How does a binder grip a surface where greasy leucines and aromatic rings lie among charged side chains and exposed backbone? It has to cover the nonpolar parts without leaving the polar ones buried and unpartnered. That is the problem posed by this site on RsfS, the bacterial ribosomal silencing factor, and our binder is a nanobody. All structures and binding outcomes here are computed predictions, not measurements.

The target sequence: MQTKEKKFVTLPTVDKVKAIIGWLEEKKARDIVAYDLAGQSPFAEALVIVTAGSVRHGQSLADHMLAMCNENNYEYLRMEGYQTGQWILVDLNDIIVNVFQPETRGLFKLESLWAKAPVLHDGRGEAAGGDDDL

The starting nanobody: QVQLQESGGGSVQPGGSLTLSCAASGYSISDYSMGWFRQAPGKENEGVAAIQAGDDSTTYADSVKGRFTISRDNAKDTVYLRMNSLKPEDTAIYYCASVKYDTISLSPYMYWGQGTQVTVSS

The predicted pose of the binder on its target:
């Protein structure tokens, strides 16, 4: 097998955020919110916060995200909190993704730290009228 | 080395009270949000209570509201969970956690304790 220098995709961060949100939605992630960190921090361009329905579901979201990053040549740097699954951080270099259990998300309120950042996406409470809505 | 250590667990009859302590070493908790979590046998870990960095605002799981109180003593780097009116369903290993989100590095600093057992049985 010929080895070549691996080259990461050169898409704008906002387009990568849209793709990441799509990948999370494929796995039924809930309450996805994304913030624009440009002008807020020099170290990342976007922050994504999402809720999983269980520890295993959150681990599956993280696994799927890593697989899709590998397939699409998105850069992946590190992951933290996978084993406990209460708060999984996935560092994609310009994009930081946070996967929470519902109660942990409500207890630590990460969104409040970024209340003044521009919102790229807010899926909280939207499209909740699905098949199981009574 | 940064550590959280819980203490104060034990066995108590229904209706009893316990106070859990969680002591931090190797760092100051004043900039950290602190929380208590619990895991009953065969169940997933669940959040119980949190106290926010800065303003010390508190939140509680619905199952413990009115019975449990979280507090902190930053001078002692310790967070507490006072548990009143204990029920058998409160039986679990209780874990302390701390988190600070560094807005410069955009990294969470998260620490978990080793857990302390609370058993409520008649």

Numbering runs sequentially along each chain, without an antibody scheme. At the outset, the binder's CDR1 and CDR2 loops meet a target helix bearing L107 and F108. CDR3 spreads across the target's strand residues W87 and L89, its helical L110, L113 and W114, and a loop around F43. Each mutant is compared with the parent sequence, meaning the best design so far.

Q: What happens with T to N at position 59, in CDR2?

A: The mutant ranks about level, and the parent sequence stays. Threonine rests against the target's L107. Asparagine keeps that contact, hydrogen bonds to the L107 backbone and reaches K109. Meanwhile CDR3 loses some packing against the target's F43 and W114, so gains and losses may cancel.

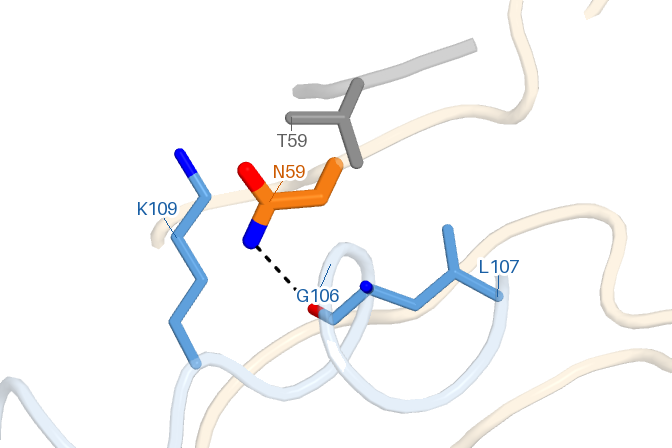
T to N at position 59 beside target G106, L107 and K109, with the old side chain gray, the new one orange and the target's residues blue. Dashes in these pictures mark polar contacts in a single prediction; only those that persist from model to model count as bonds in the text.

Q: Suppose we combine Q to N at position 52 in CDR2 with T to V at position 103 and S to T at position 107 in CDR3?

A: This one ranks lower. In the parent, binder Q52 hydrogen bonds to the target's L107 backbone, T103 lies against target W114, and S107 bonds to target R78. The mutant cannot be placed reliably on the target. A shorter amide might fail to reach the backbone, but we cannot single out any mutation.

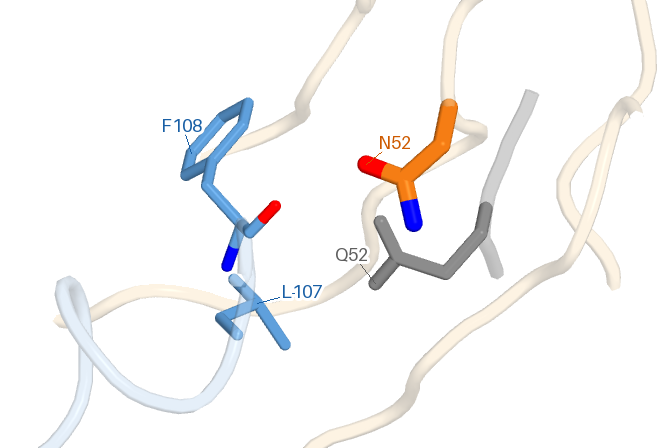
Q to N at position 52, with target L107 and F108.

Q: How about S to N at position 33 in CDR1, with T to S at position 103 and I to L at position 104?

A: The combination ranks lower. The original residues touch the target's F108, W114 and F43, respectively. Even conservative changes in shape could spoil the fit against these rings, though there is no dependable model of the mutant complex to show it.

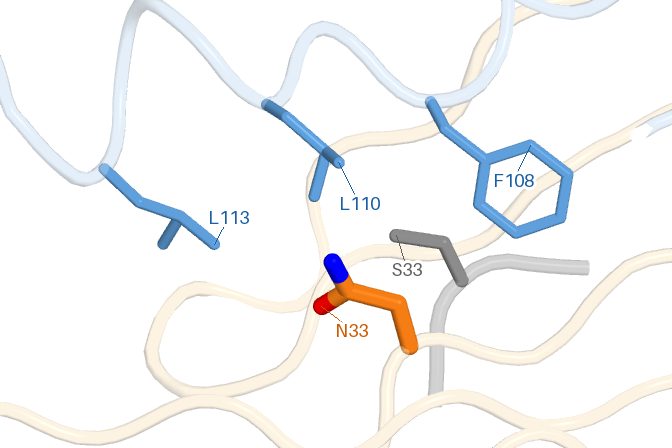
S to N at position 33, near target F108, L110 and L113.

Q: What does P to K at position 108, in CDR3, do?

A: It ranks lower than the parent sequence. Proline sits against the target's L89 and restricts the binder's backbone. Lysine brings flexibility and charge, perhaps without enough new contact to pay for them, but its placement is too uncertain to tell.

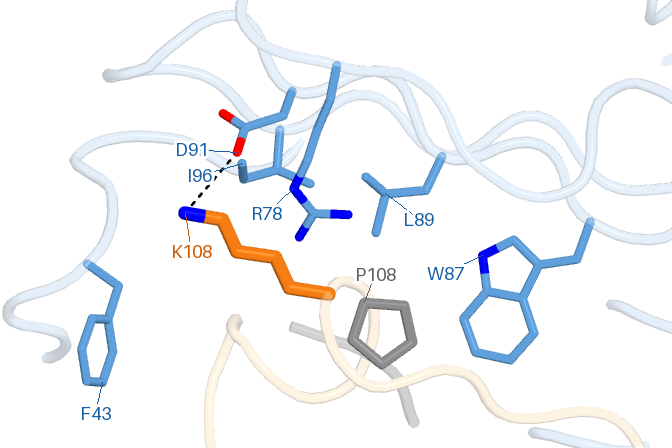
P to K at position 108, with target residues including R78, W87, L89 and D91.

Q: And M to Y at position 110, further along CDR3?

A: Tyrosine ranks lower. The flexible methionine lies against the target's W87, where a rigid ring may be harder to accommodate. That remains an inference, since the mutant has no trustworthy docked arrangement.

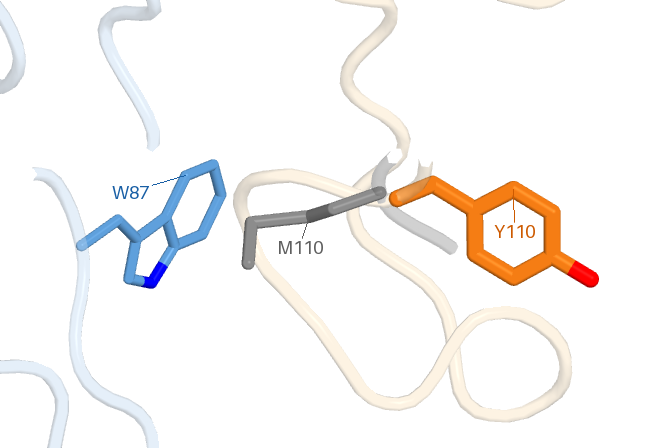
M to Y at position 110, laid onto the parent's pose beside target W87.

Q: What follows from A to W at position 50 in CDR2, plus Y to F at position 101 and S to D at position 107 in CDR3?

A: Together they rank lower. Binder A50 sits against target L107, Y101 against target L110, L113 and W114, and S107 bonds to target R78. Aspartate could in principle pair with that arginine, while tryptophan could overcrowd alanine's space. No clear complex emerges, and the effects cannot be separated.

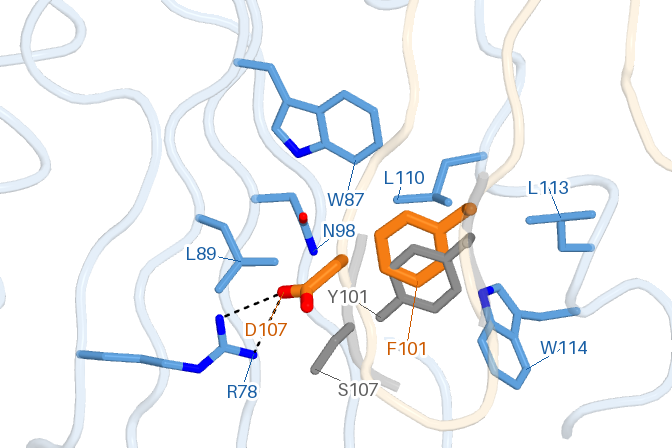
Y to F at position 101 and S to D at position 107, with target residues including R78, L110, L113 and W114.

Q: What if T to N at position 59 accompanies S to T at position 105 and P to R at position 108?

A: This mutant ranks far higher and becomes the parent sequence, carrying all three mutations forward. Where proline met only the target's L89, arginine lies along E80, W87 and L89 and hydrogen bonds to the backbones of E80 and W87. Its long stem suits nonpolar surfaces, and its tip can donate bonds to carbonyl oxygens. In CDR3, T105 settles against target F43, which serine only grazed, and in CDR2, N59 again engages target L107 and K109. That last mutation was neutral alone, which points toward the CDR3 pair without dividing the credit.

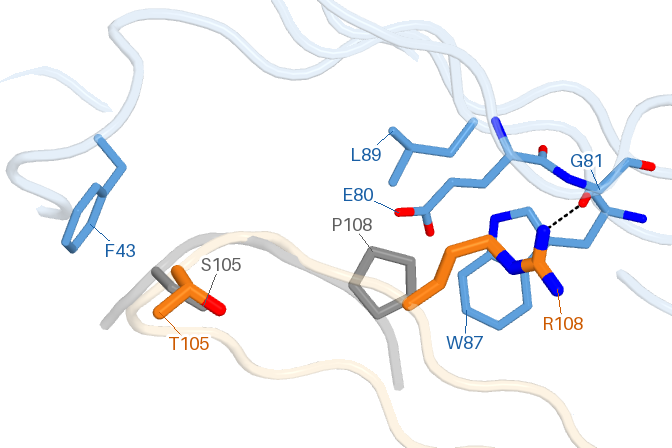
P to R at position 108 and S to T at position 105, with target F43, E80, G81, W87 and L89.

Q: How does L to Y at position 106, in CDR3, fare?

A: It ranks lower than the new parent. Leucine nestles among the target's L37, F43, A44, I96 and W114. Tyrosine keeps these neighbors and adds S41, while binder F37 loses touch with target T104. This largely nonpolar pocket probably suits leucine better than a longer ring with a hydroxyl.

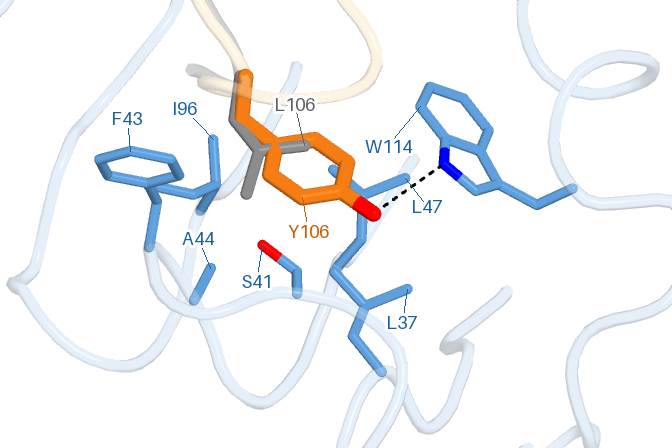
L to Y at position 106, among target residues including L37, F43, I96 and W114.

Q: Now take N to T at position 59, S to T at position 107 and R to K at position 108. What do you expect?

A: The result ranks far lower. Lysine retains the target's W87 and L89, including the W87 backbone bond, but loses E80 altogether. Binder T59 keeps the bond to target L107 but loses K109, and binder position 107 only brushes target R78 either way. Positive charge alone may be no substitute for arginine's reach and branched tip, although the other mutations could share the blame.

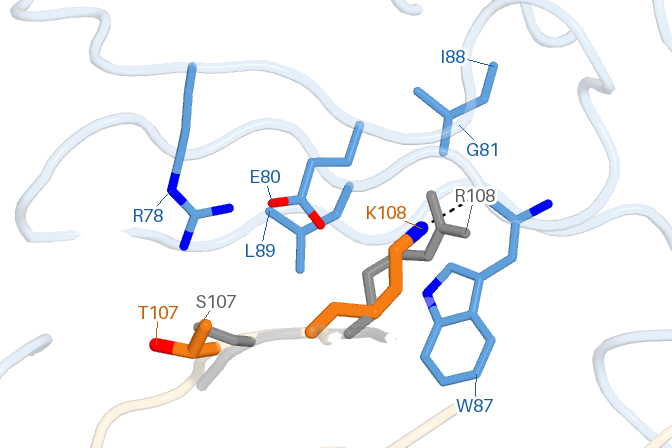
R to K at position 108 and S to T at position 107, with target residues including R78, E80, W87 and L89.

Q: What comes of D to G at position 56, in CDR2?

A: The ranking is essentially unchanged, so the parent keeps its aspartate. Neither residue makes lasting contact with the target. Other contacts shift without net benefit: binder Y101, for example, trades the target's L110 and L113 for packing and a hydrogen bond with N98.

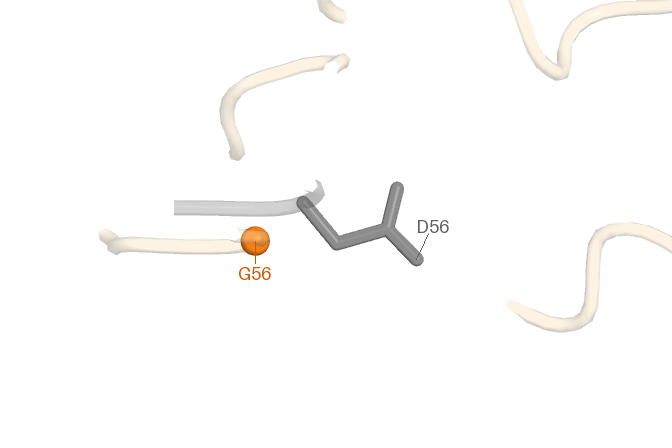
D to G at position 56, with no target residue near enough to draw.

Q: Where does S to F at position 33 leave us?

A: With a mutant that ranks far lower. The small serine fits against the target's F108. We might picture two phenyl rings stacking, but no convincing complex is predicted, and there may simply be no room for another ring.

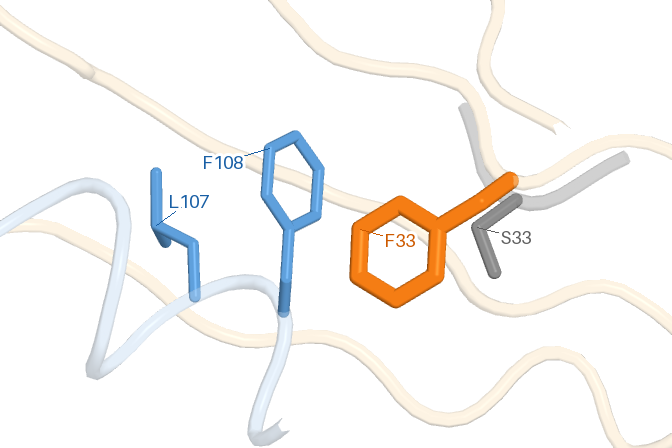
S to F at position 33, beside target L107 and F108.

Q: Consider D to G at position 55 in CDR2, with T to V at position 103 and R to F at position 108. Which way does it go?

A: It ranks far lower. Binder D55 has no stable target partner, T103 touches target L113 and W114, and R108 bonds to the target's backbone. Phenylalanine's side chain cannot make those bonds, a plausible cost, but the mutations come together and the mutant's position on the target is unresolved.

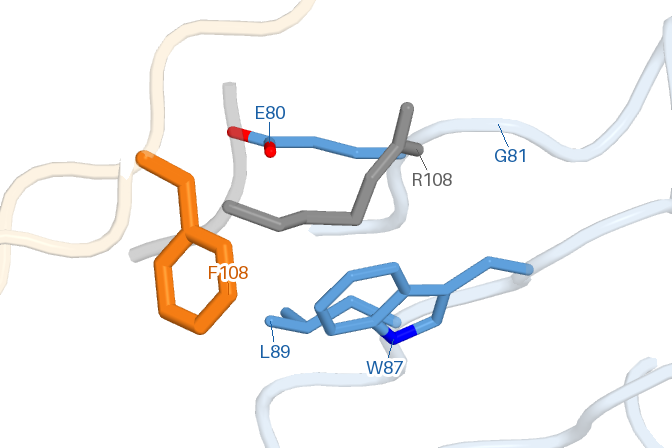
R to F at position 108, laid onto the parent's pose with target E80, G81, W87 and L89.

Q: What about G to Y at position 35, in CDR1?

A: The mutant ranks far lower. Glycine, with no side chain, just skims the target's F108. Tyrosine yields no reliable binding geometry, perhaps because it takes up space that the target's ring needs.

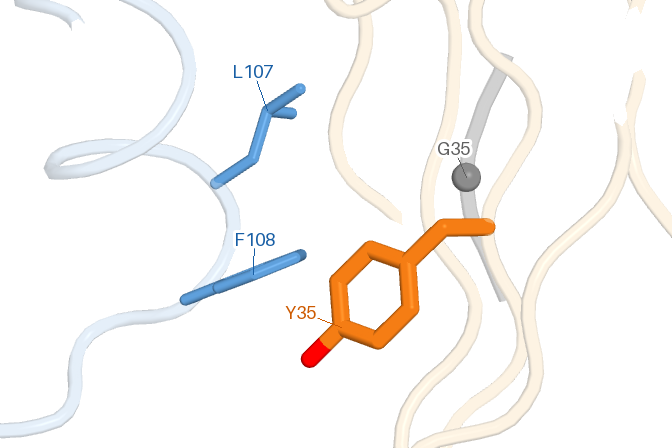
G to Y at position 35, near target L107 and F108.

Q: How does the design respond to R to E at position 108?

A: Reversing the charge makes it rank far lower. Glutamate still lies against the target's W87 and L89, and its backbone bonds to E80. But the bond to the W87 backbone is gone, and its negative charge now sits near that of E80. Repulsion and lost bonding probably outweigh a regained hydrogen bond between binder S107 and target R78. Here a single mutation shows that position 108 matters.

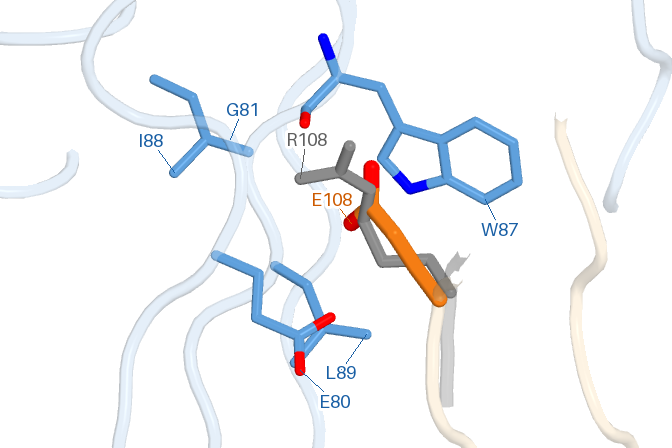
R to E at position 108, with target E80, G81, W87, I88 and L89.

Q: What is the effect of T to Y at position 105?

A: Tyrosine ranks lower than threonine. Both lean on the target's F43, and the contacts do not explain the difference. An aromatic ring on the target does not automatically call for one on the binder.

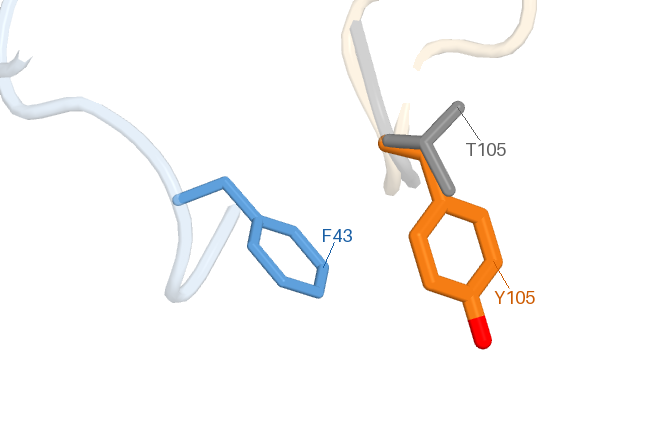
T to Y at position 105, beside target F43.

Q: And if we make G to E at position 35?

A: It ranks far lower. Glutamate makes only glancing contact with the target's T104 and F108. Binder F37 and A50 both lose F108, although Y101 picks it up, and binder N59 loses its packing on target K109. Since tyrosine also fared badly here, the likely common problem is bulk, with charge beside a nonpolar ring a possible added cost.

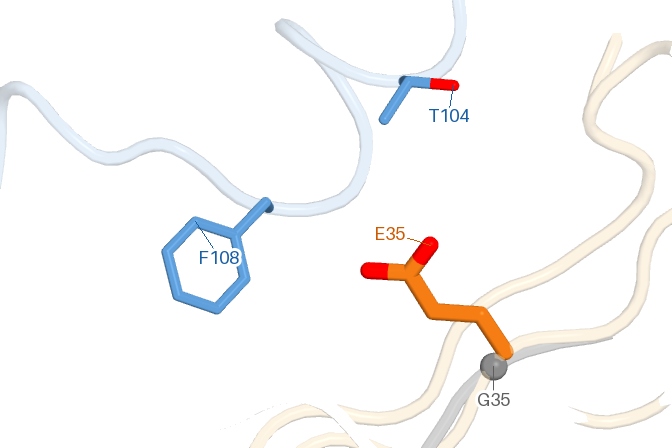
G to E at position 35, near target T104 and F108.

Q: What should we expect from Y to T at position 109, in CDR3?

A: This mutant ranks higher and becomes the parent sequence. Neither residue holds a steady contact with the target. Nearby, binder I104 gains the target's P42, while binder L106 loses F43. The mutation may act indirectly on how the loop sits, but the contacts do not establish why it helps.

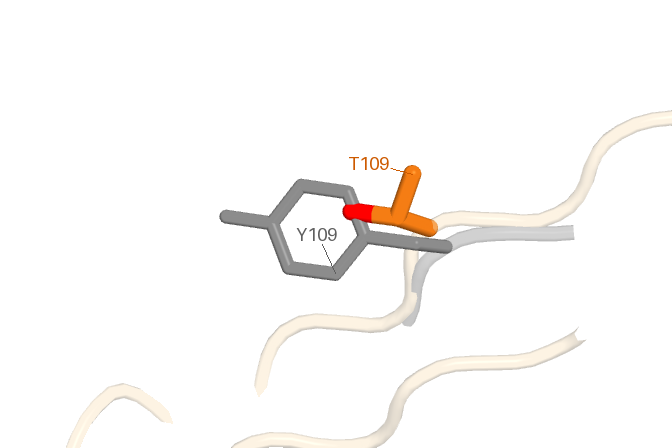
Y to T at position 109, with no target residue close enough to show.

Q: How does Q to S at position 52 compare?

A: Serine ranks lower, so glutamine stays. The hydrogen bond to the target's L107 backbone disappears with nothing in its place, and binder I104 loses target P42. Serine is probably too short to span the gap, which also fits the earlier combination containing asparagine here.

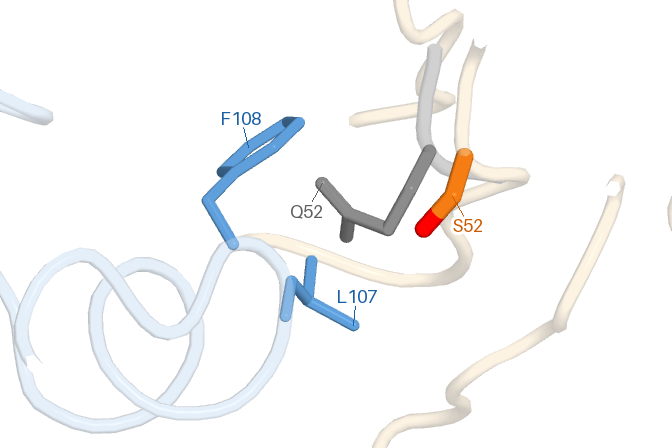
Q to S at position 52, with target L107 and F108.

The best design overall carries T to N at position 59, S to T at position 105, P to R at position 108 and Y to T at position 109. It ranks far higher than the start, and its interface is predicted with confidence.

Its sequence: QVQLQESGGGSVQPGGSLTLSCAASGYSISDYSMGWFRQAPGKENEGVAAIQAGDDSTNYADSVKGRFTISRDNAKDTVYLRMNSLKPEDTAIYYCASVKYDTITLSRTMYWGQGTQVTVSS

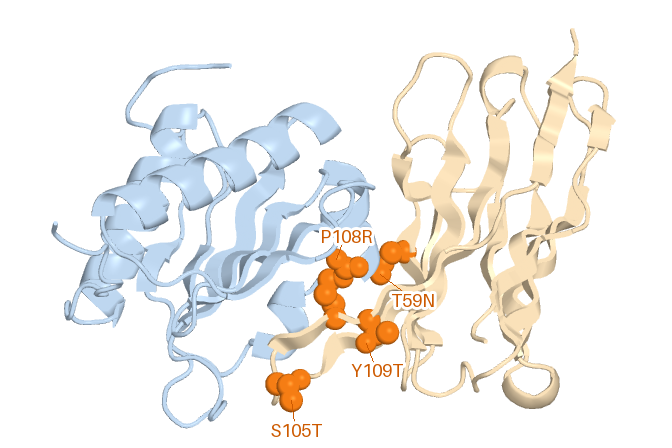
The whole final complex, with the target pale blue, the binder pale orange and the side chains that differ from the start as orange spheres.

So what does this target want? The predictions favor closely fitted nonpolar packing, supported by polar side chains that reach the target's backbone. In CDR3, they favor arginine at 108, lying along target E80, W87 and L89 and bonding to the W87 backbone. They prefer leucine at 106 in the pocket by target L37, I96 and W114, and threonine over tyrosine both at 105, against target F43, and at 109, which has no steady contact. Binder V99, Y101, T103 and I104 complete the packing, though none was varied alone.

Around the target's L107 and F108, the predictions favor small binder residues at 33 and 35, alongside the retained A50 and framework F37, and glutamine at 52 to reach the backbone. Binder N59 bonds there too, with no benefit shown by itself. What they disfavor is bulk near target F108, a short side chain at binder position 52, negative charge beside target E80, and tyrosine at binder positions 105, 106 or 110, however inviting the neighboring rings look.